User: The target is a VWA domain-containing protein, possibly just one domain of it: MQKPARFLVIIDAGGSMVARLFDDTRALVSEIDASTEEVAVMTAALTPTRTALDADWDEALQGHSRAERAGAEVYTLDV

The starting binder is this nanobody: QVQLVESGGGLVQAGGSLRLSCAASGSSKNVMLMGWYRQAPGKQRELVAAINLVGGIYYADSVKGRFTLSRDNAKNTVYLQMNSLKPEDTAVYYCNVRDKRDYWGQGTQVTVSS

This is the structural model for those sequences.
């Protein structure tokens, strides 16, 4: 049984957008590459709550540079 | 693996209506997007309508007010109701599901005659 996603994180990784879903423990549930247009649709009706620079996201976003994390947007999902 | 079953295309006169459906089997509970793209001969594929994880819906400007996207969560199926069809809506319509991977249907032809 897959856990429900609680967070959507959008990261610009060198000109490619990556969308990642995380559960309530910040474990990765799903990820996919997406175009800018697709990201706009994925994030419709959502407001970003913070960037991914805080300590809550350091481990979950290992493999991304500090610059990528500084530009990343975290969306809390009410699903 | 997600499998997509599309239906509902065909030939219709301008001003007419069609309803497309796309049933997704094997999808997770965390589908990022479900929706429809279209591609006319000699043109790039374009996004027509999509619904996101929280129920937000997007429509291309060219179809706003004429097309309606809906989702039946129990059946994991999306529907595209296409009203007031115009010849410029003629295209192959593709179901798209973004769930860990990008899945595409085989495409269904919609032809609108004047």
């Amino acid at each position: 049984m897959q856990k429900p996603a609680r967070f959507l994180v959008i990261i610009d990784a060198g000109g490619s957008m990556v969308a990642r879903l995380f559960d309530d423990t910040r474990a990765l549930v799903s990820e996919i590459d997406a175009s800018t247009e697709e990201v706009a649709v994925m994030t419709a009706a959502l407001t970003p709550t913070r960037t991914a620079l805080d300590a809550d996201w350091d481990e979950a976003l290992q493999g991304h540079s500090r610059a990528e994390r500084a530009g990343a947007e975290v969306y809390t999902l009410d699903v | 693996q997600v499998q997509l079953v599309e239906s509902g295309g065909g030939l219709v006169q301008a001003g007419g209506s069609l309803r497309l459906s796309c049933a997704a089997s094997g999808s997770s509970k965390n589908v990022m997007l479900m929706g429809w793209y279209r591609q006319a001969p000699g043109k790039q594929r374009e996004l027509v309508a999509a619904i996101n994880l929280v129920g937000g819906i997007y429509y291309a400007d060219s179809v706003k007010g004429r097309f309606t996207l809906s989702r039946d969560n129990a059946k994991n199926t999306v529907y595209l109701q296409m009203n007031s069809l115009k010849p410029e809506d003629t295209a192959v319509y593709y179901c798209n599901v973004r769930d860990k991977r990008d899945y595409w249907g085989q495409g269904t032809q919609v032809t609108v005659s004047s």

How does it sit?

Model: Numbering runs sequentially along each chain. In CDR1, the binder's M32 and L33 lie against a hydrophobic patch around target M42. In CDR2, N52 hydrogen-bonds to the backbone at the end of a target helix, while R98 in CDR3 forms a salt bridge with target E38. All structures and effects here come from a prediction model, and real binding may differ. Each variant is compared with the reference, the best design so far.

User: What does S to H at position 28 do?

Model: This CDR1 serine only grazes target Q2. With histidine, the design is less likely to bind, by the model. The ring finds no steady partner and binder N30 loses target P4, so the bulk may disturb the loop.

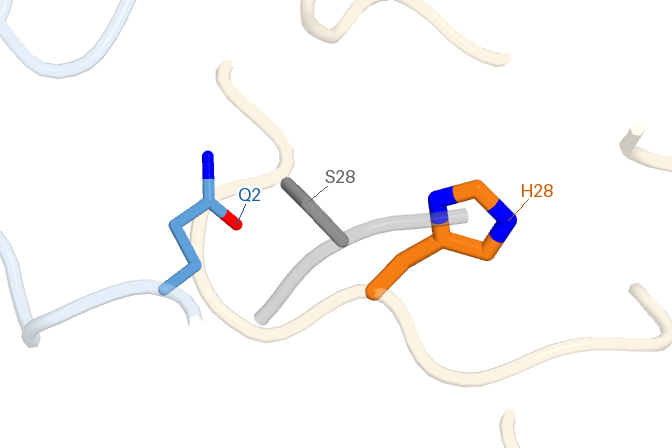
S to H at position 28 near target Q2, with old side chains gray, new ones orange and target residues blue. Throughout, dashed lines are the polar contacts of just the one model drawn; only those that persist from model to model count as bonds in the text.

User: And M to K at position 32, L to Y at 53 and Y to V at 58?

Model: M32 touches target A19, L21, S30, E31, I32 and M42; in CDR2, L53 meets target L21 and Y58 meets target V41. The model finds this variant far less likely to bind and cannot place it reliably. Burying lysine's charge is a plausible cause, though the mutations are not separated.

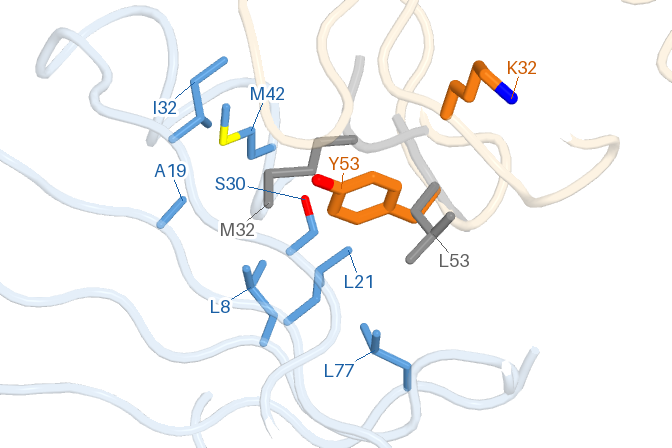
M to K at 32 and L to Y at 53, overlaid on the earlier pose near target L21, I32 and M42.

User: What about M to Y at position 32, L to F at 33 and D to S at 102?

Model: M32 covers that patch, L33 touches target V41 and M42, and D102 in CDR3 brushes target I32. Predicted binding becomes more likely, making this the reference. Y32 rests on target L21, I32 and M42, F33 rests on V41, and S102 has no steady contact. The rings may fill the patch better, and removing aspartate may help beside an acidic target.

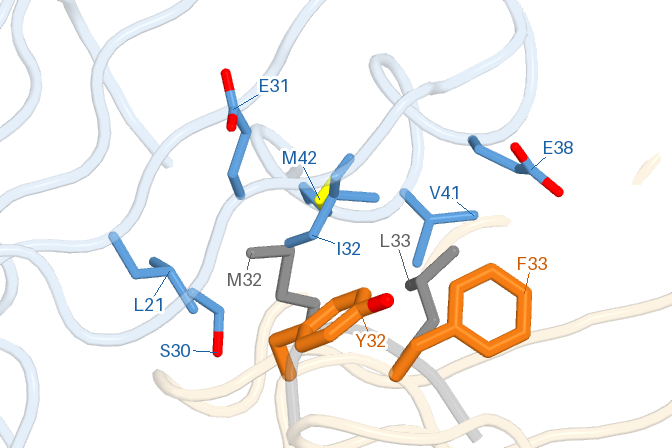
M to Y at 32 and L to F at 33, with target L21, I32, V41 and M42.

User: Suppose we take Y to L at position 32, V to I at 54 and R to I at 98?

Model: Y32 sits on the patch, V54 in CDR2 touches target L46, L77 and V79, and R98 pairs with target E38. By the model, binding is less likely. I54 adds target A45, but L32 loses target I32 and I98 cannot form the salt bridge, losses that may outweigh the gain.

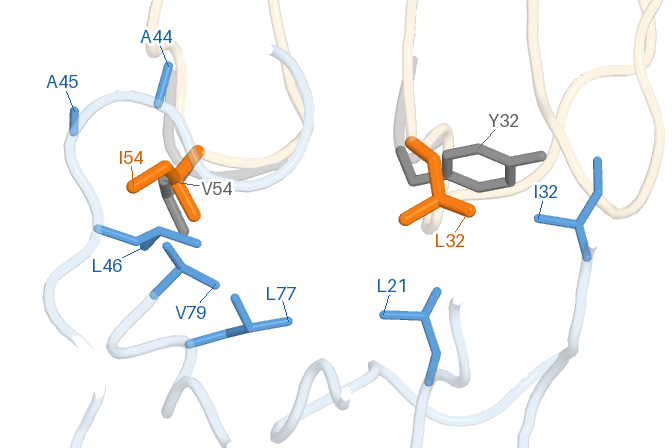
V to I at 54 and Y to L at 32, with target L21, I32, A45 and L46.

User: How does N to Y at position 30 fare?

Model: Here N30, in CDR1, hydrogen-bonds to target Q2 and the backbone of K3 and A5, and touches P4 and V29. The variant is much less likely to bind, by the model, and has no dependable pose. In this particular reference, those hydrogen bonds may be holding the loop in place.

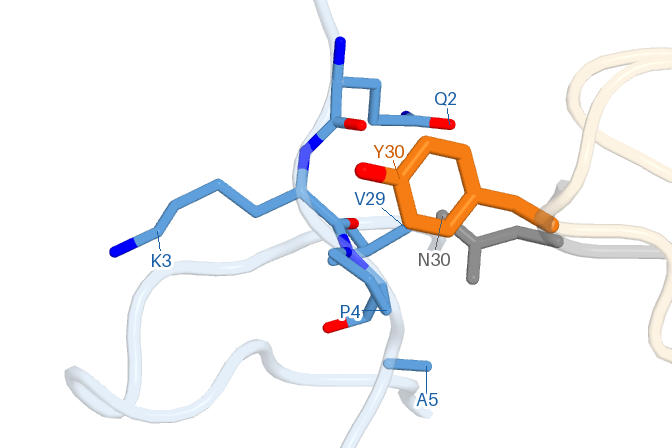
N to Y at 30, overlaid on the earlier pose near target Q2, K3 and A5.

User: And Y to L at position 58?

Model: Y58 leans on target A40 and V41 in the helix. The model rates the leucine variant more likely to bind, so it becomes the reference. L58 touches the same residues, leaving the gain unexplained by contacts.

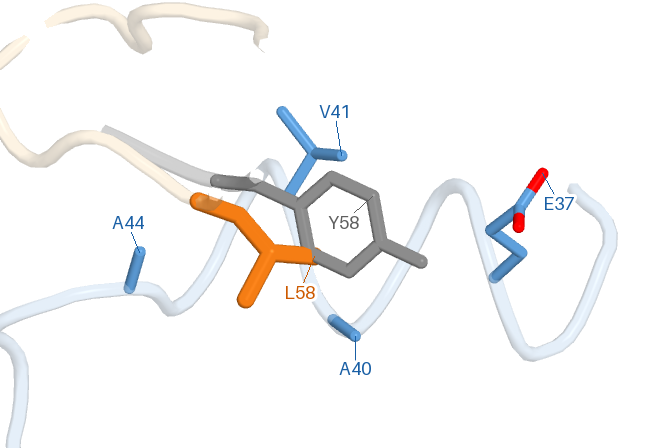
Y to L at 58, beside target A40 and V41.

User: What of Y to L at position 32, N to H at 52 and V to M at 54?

Model: Besides packing, Y32 now hydrogen-bonds to target S30 and E31. N52 bonds to the backbone of target V41, M42 and A44, and V54 touches target L46, L77 and V79. The predicted chance of binding falls. L32 loses those hydrogen bonds, H52 keeps only the one to A44, and M54 trades V79 for D78. The missing bonds probably matter.

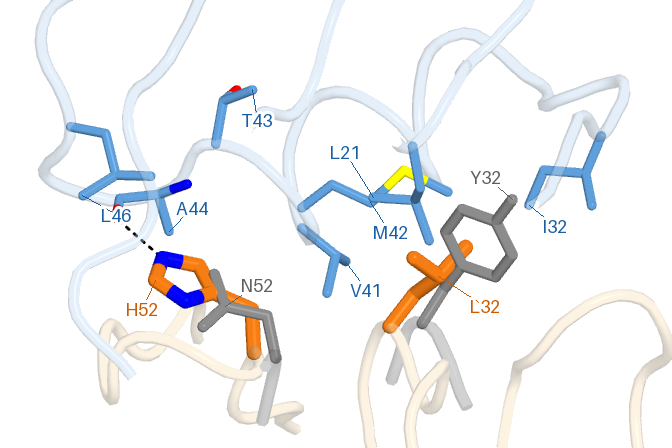
Y to L at 32 and N to H at 52, with target L21, V41, M42 and A44.

User: How about R to Y at position 98?

Model: R98 touches target I32, bonds to the D33 backbone and pairs with E38. Tyrosine leaves the design less likely to bind, by the model. It still reaches all three, but without a salt bridge, suggesting that the charge counts.

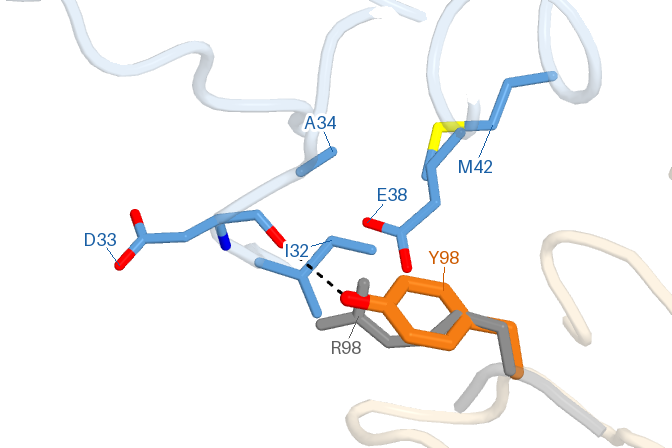
R to Y at 98, with target I32, D33 and E38.

User: And L to K at position 58?

Model: L58 rests on target A40 and V41. The model sees binding as about equally likely, so the reference stands. Lysine keeps both contacts, probably through its hydrocarbon stem.

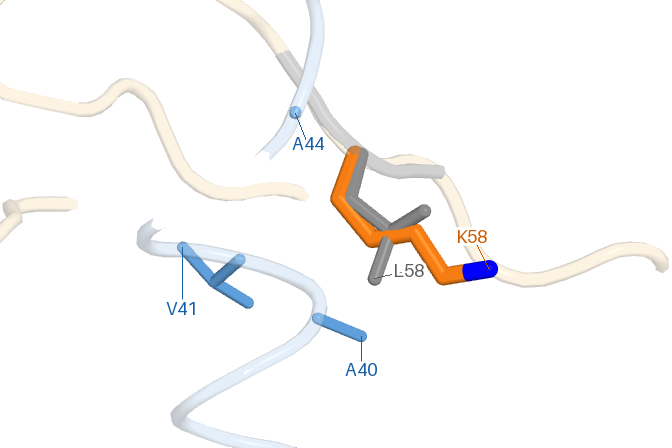
L to K at 58, beside target A40 and V41.

User: What happens with N to Y at position 30, F to W at 33 and V to Y at 54?

Model: N30 now touches only target S30. F33 meets target E38, V41 and M42, and V54 meets L46, L77 and V79. This combination is less likely to bind, by the model. Y30 gains contacts and W33 keeps phenylalanine's partners, but Y54 loses target V79, and binder L47 and A50 leave the helix. The larger rings at 33 and 54 may crowd the interface.

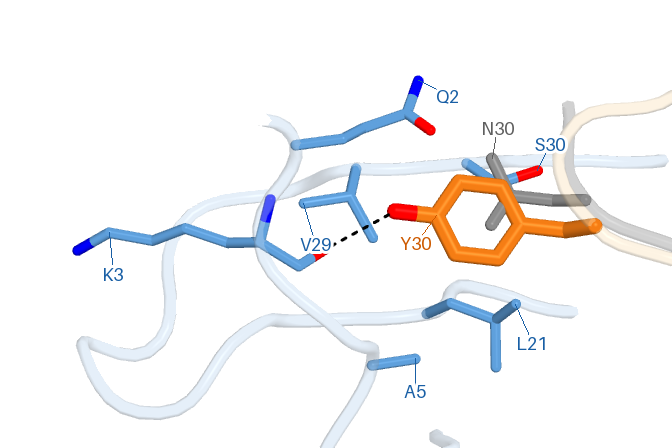
N to Y at 30, with target K3, A5, L21, V29 and S30.

User: And N to Y at position 30 with L to M at 53 and I to L at 57?

Model: N30 touches target S30, L53 touches target L21, and I57 in CDR2 skims target A44. Binding is more likely, by the model, and this becomes the reference. Y30 spreads over target Q2, A5, L21, V29 and S30 and bonds to the K3 backbone, while M53 and L57 keep the old contacts. The ring's broad reach may help, but since it fared badly earlier, its value seems to depend on the surrounding residues.

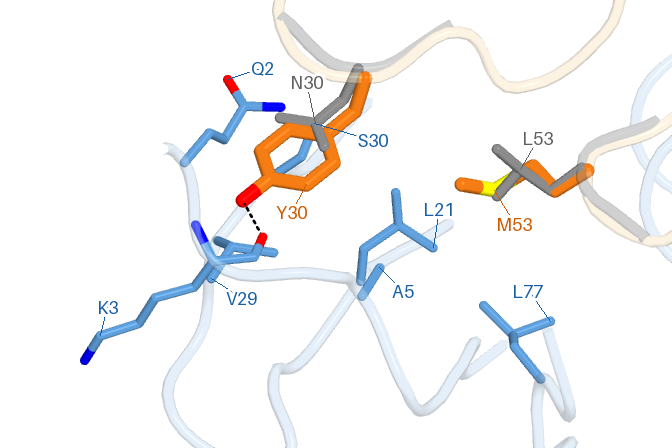
N to Y at 30 and L to M at 53, with target K3, A5, L21 and V29.

User: What does K to S at position 29 do?

Model: K29, in CDR1, bonds to target Q2 through its own backbone. The predicted likelihood of binding hardly moves, and the reference stays. Serine only brushes Q2, so that bond seems dispensable.

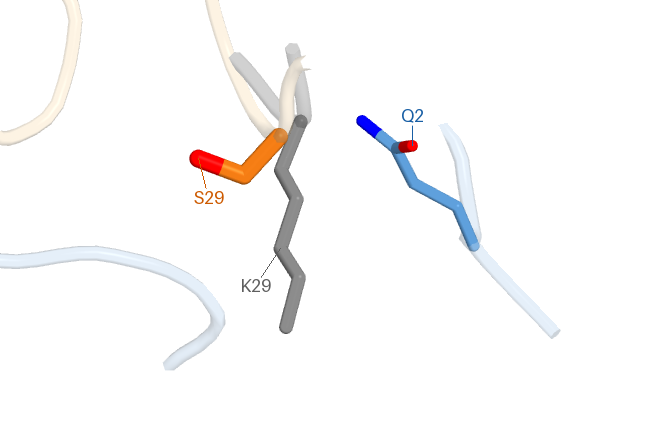
K to S at 29, near target Q2.

User: What about K to F at position 29, L to A at 58 and K to E at 100?

Model: K29 bonds to target Q2, L58 touches target A40 and V41, and K100 in CDR3 bonds to the target's E31 backbone. The variant is about as likely to bind, by the model, and is not kept. F29 lies against Q2, A58 retains V41, and E100 loses the bond. These positions appear forgiving.

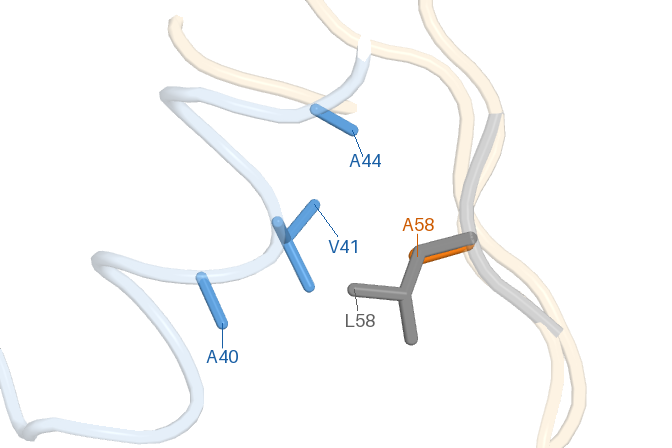
L to A at 58, with target A40, V41 and A44.

User: And K to E at position 100 alone?

Model: K100 has just that bond to target E31. Again the model finds binding about equally likely, so lysine stays. Glutamate merely grazes target I32, suggesting that neither the bond nor the positive charge is essential.

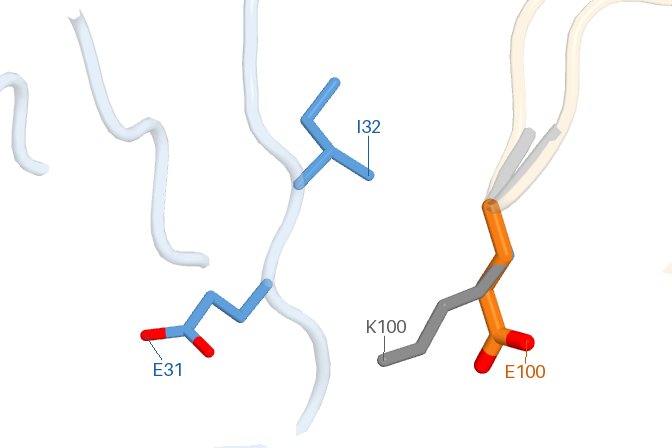
K to E at 100, near target E31 and I32.

User: How do F to I at position 33, R to Y at 98 and S to F at 102 fare?

Model: F33 touches target E38, V41 and M42, R98 holds target I32, D33 and E38, and S102 brushes E38. Together the mutations make binding far less likely, by the model. F102 reaches E38, but I33 loses it, Y98 keeps only I32, and binder Y30 loses target Q2, K3 and A5. Disruption around E38 may spread across the interface.

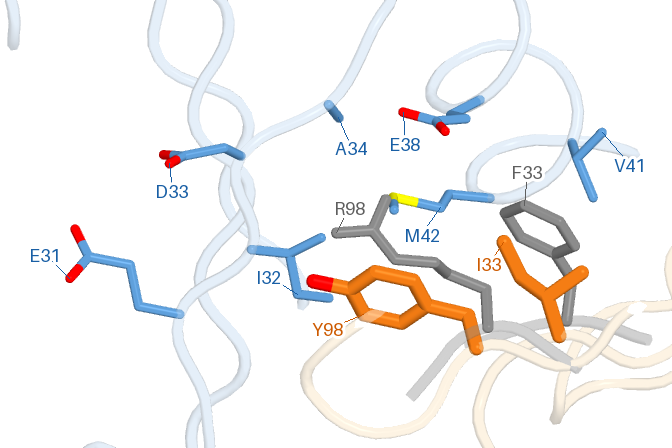
R to Y at 98 and F to I at 33, with target D33, E38, V41 and M42.

User: And L to F at position 58?

Model: L58 touches target A40 and V41. Predicted binding is about as likely as before, so leucine remains. Phenylalanine meets the same pair, so a ring is tolerated and size alone probably does not explain tyrosine's poorer showing.

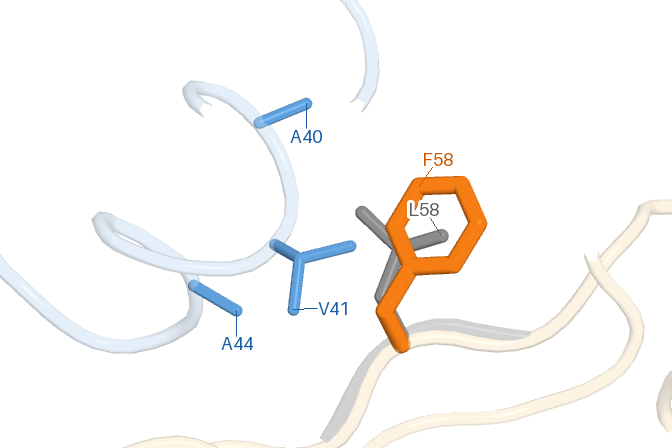
L to F at 58, beside target A40 and V41.

User: What of Y to I at position 30, A to S at 50 and N to L at 52?

Model: Y30 spans the target's N-terminus and nearby strands, A50 in CDR2 touches target V41, and N52 bonds to the helix end. The model makes this variant less likely to bind. The pose shifts: I30 meets only target Q2 and P4, S50 has no steady contact, and L52 lies on target E38, V41 and M42 without hydrogen bonds. Losing anchors in both loops may let the binder slide.

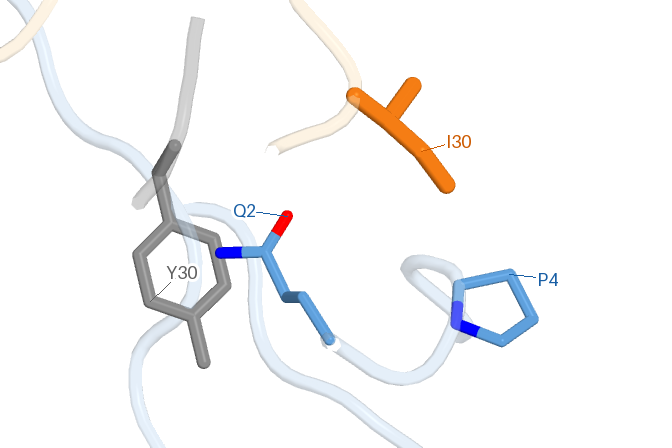
Y to I at 30 near target Q2 and P4, with the old binder overlaid on the new pose.

User: And R to P at position 98?

Model: R98 engages target I32, D33 and E38. With proline, binding is far less likely, by the model. P98 touches only target M42, and binder Y30 loses target Q2, K3 and A5. Proline removes the salt bridge and may also distort CDR3.

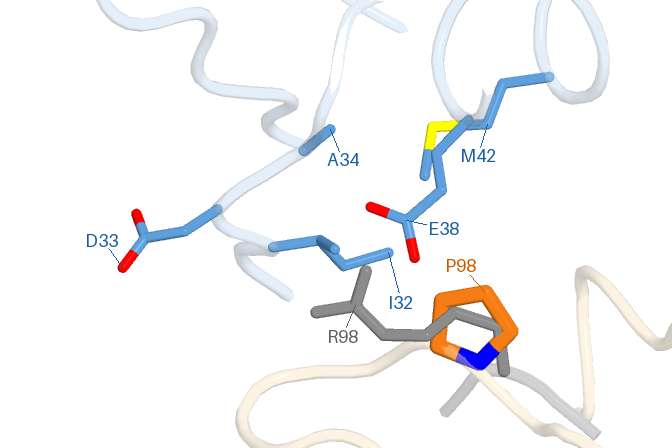
R to P at 98, with target I32, D33, E38 and M42.

User: Which design comes out best, and what does this target want?

Model: The best carries Y30, Y32, F33, M53, L57, L58 and S102: QVQLVESGGGLVQAGGSLRLSCAASGSSKYVYFMGWYRQAPGKQRELVAAINMVGGLLYADSVKGRFTLSRDNAKNTVYLQMNSLKPEDTAVYYCNVRDKRSYWGQGTQVTVSS

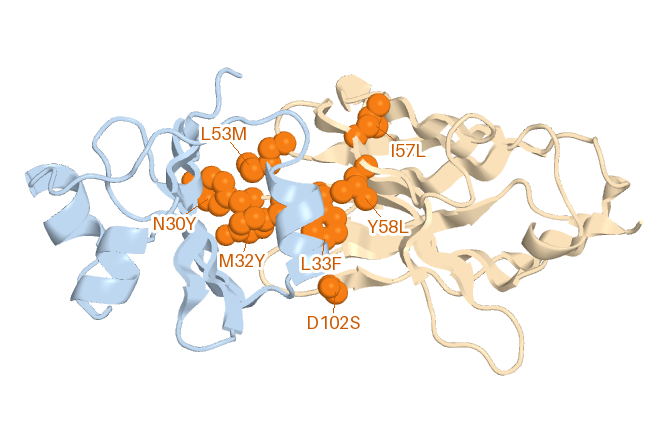
The final complex, with the target pale blue, the binder pale orange and side chains that differ from the start as orange spheres.

By the model, it is far more likely to bind than the starting design, and its interface is confidently predicted.

The predictions favor aromatic residues in CDR1: Y32 on target L21, I32 and M42 with hydrogen bonds to S30 and E31, F33 on the helix, and, in a suitable setting, Y30 reaching the target's N-terminus. They also favor N52 bonding to the helix end and a compact hydrophobic V54 against target L46, L77 and V79. Most of these preferences rest on combined mutations. Single mutations support R98 opposite target E38 and leucine over tyrosine at 58, although lysine and phenylalanine also serve there. Positions 29 and 100 look tolerant.

The predictions argue against giving up the salt bridge, especially for proline, and against histidine at 28. Less certainly, they disfavor lysine or leucine at 32, replacing N52, and enlarging 33 and 54 together.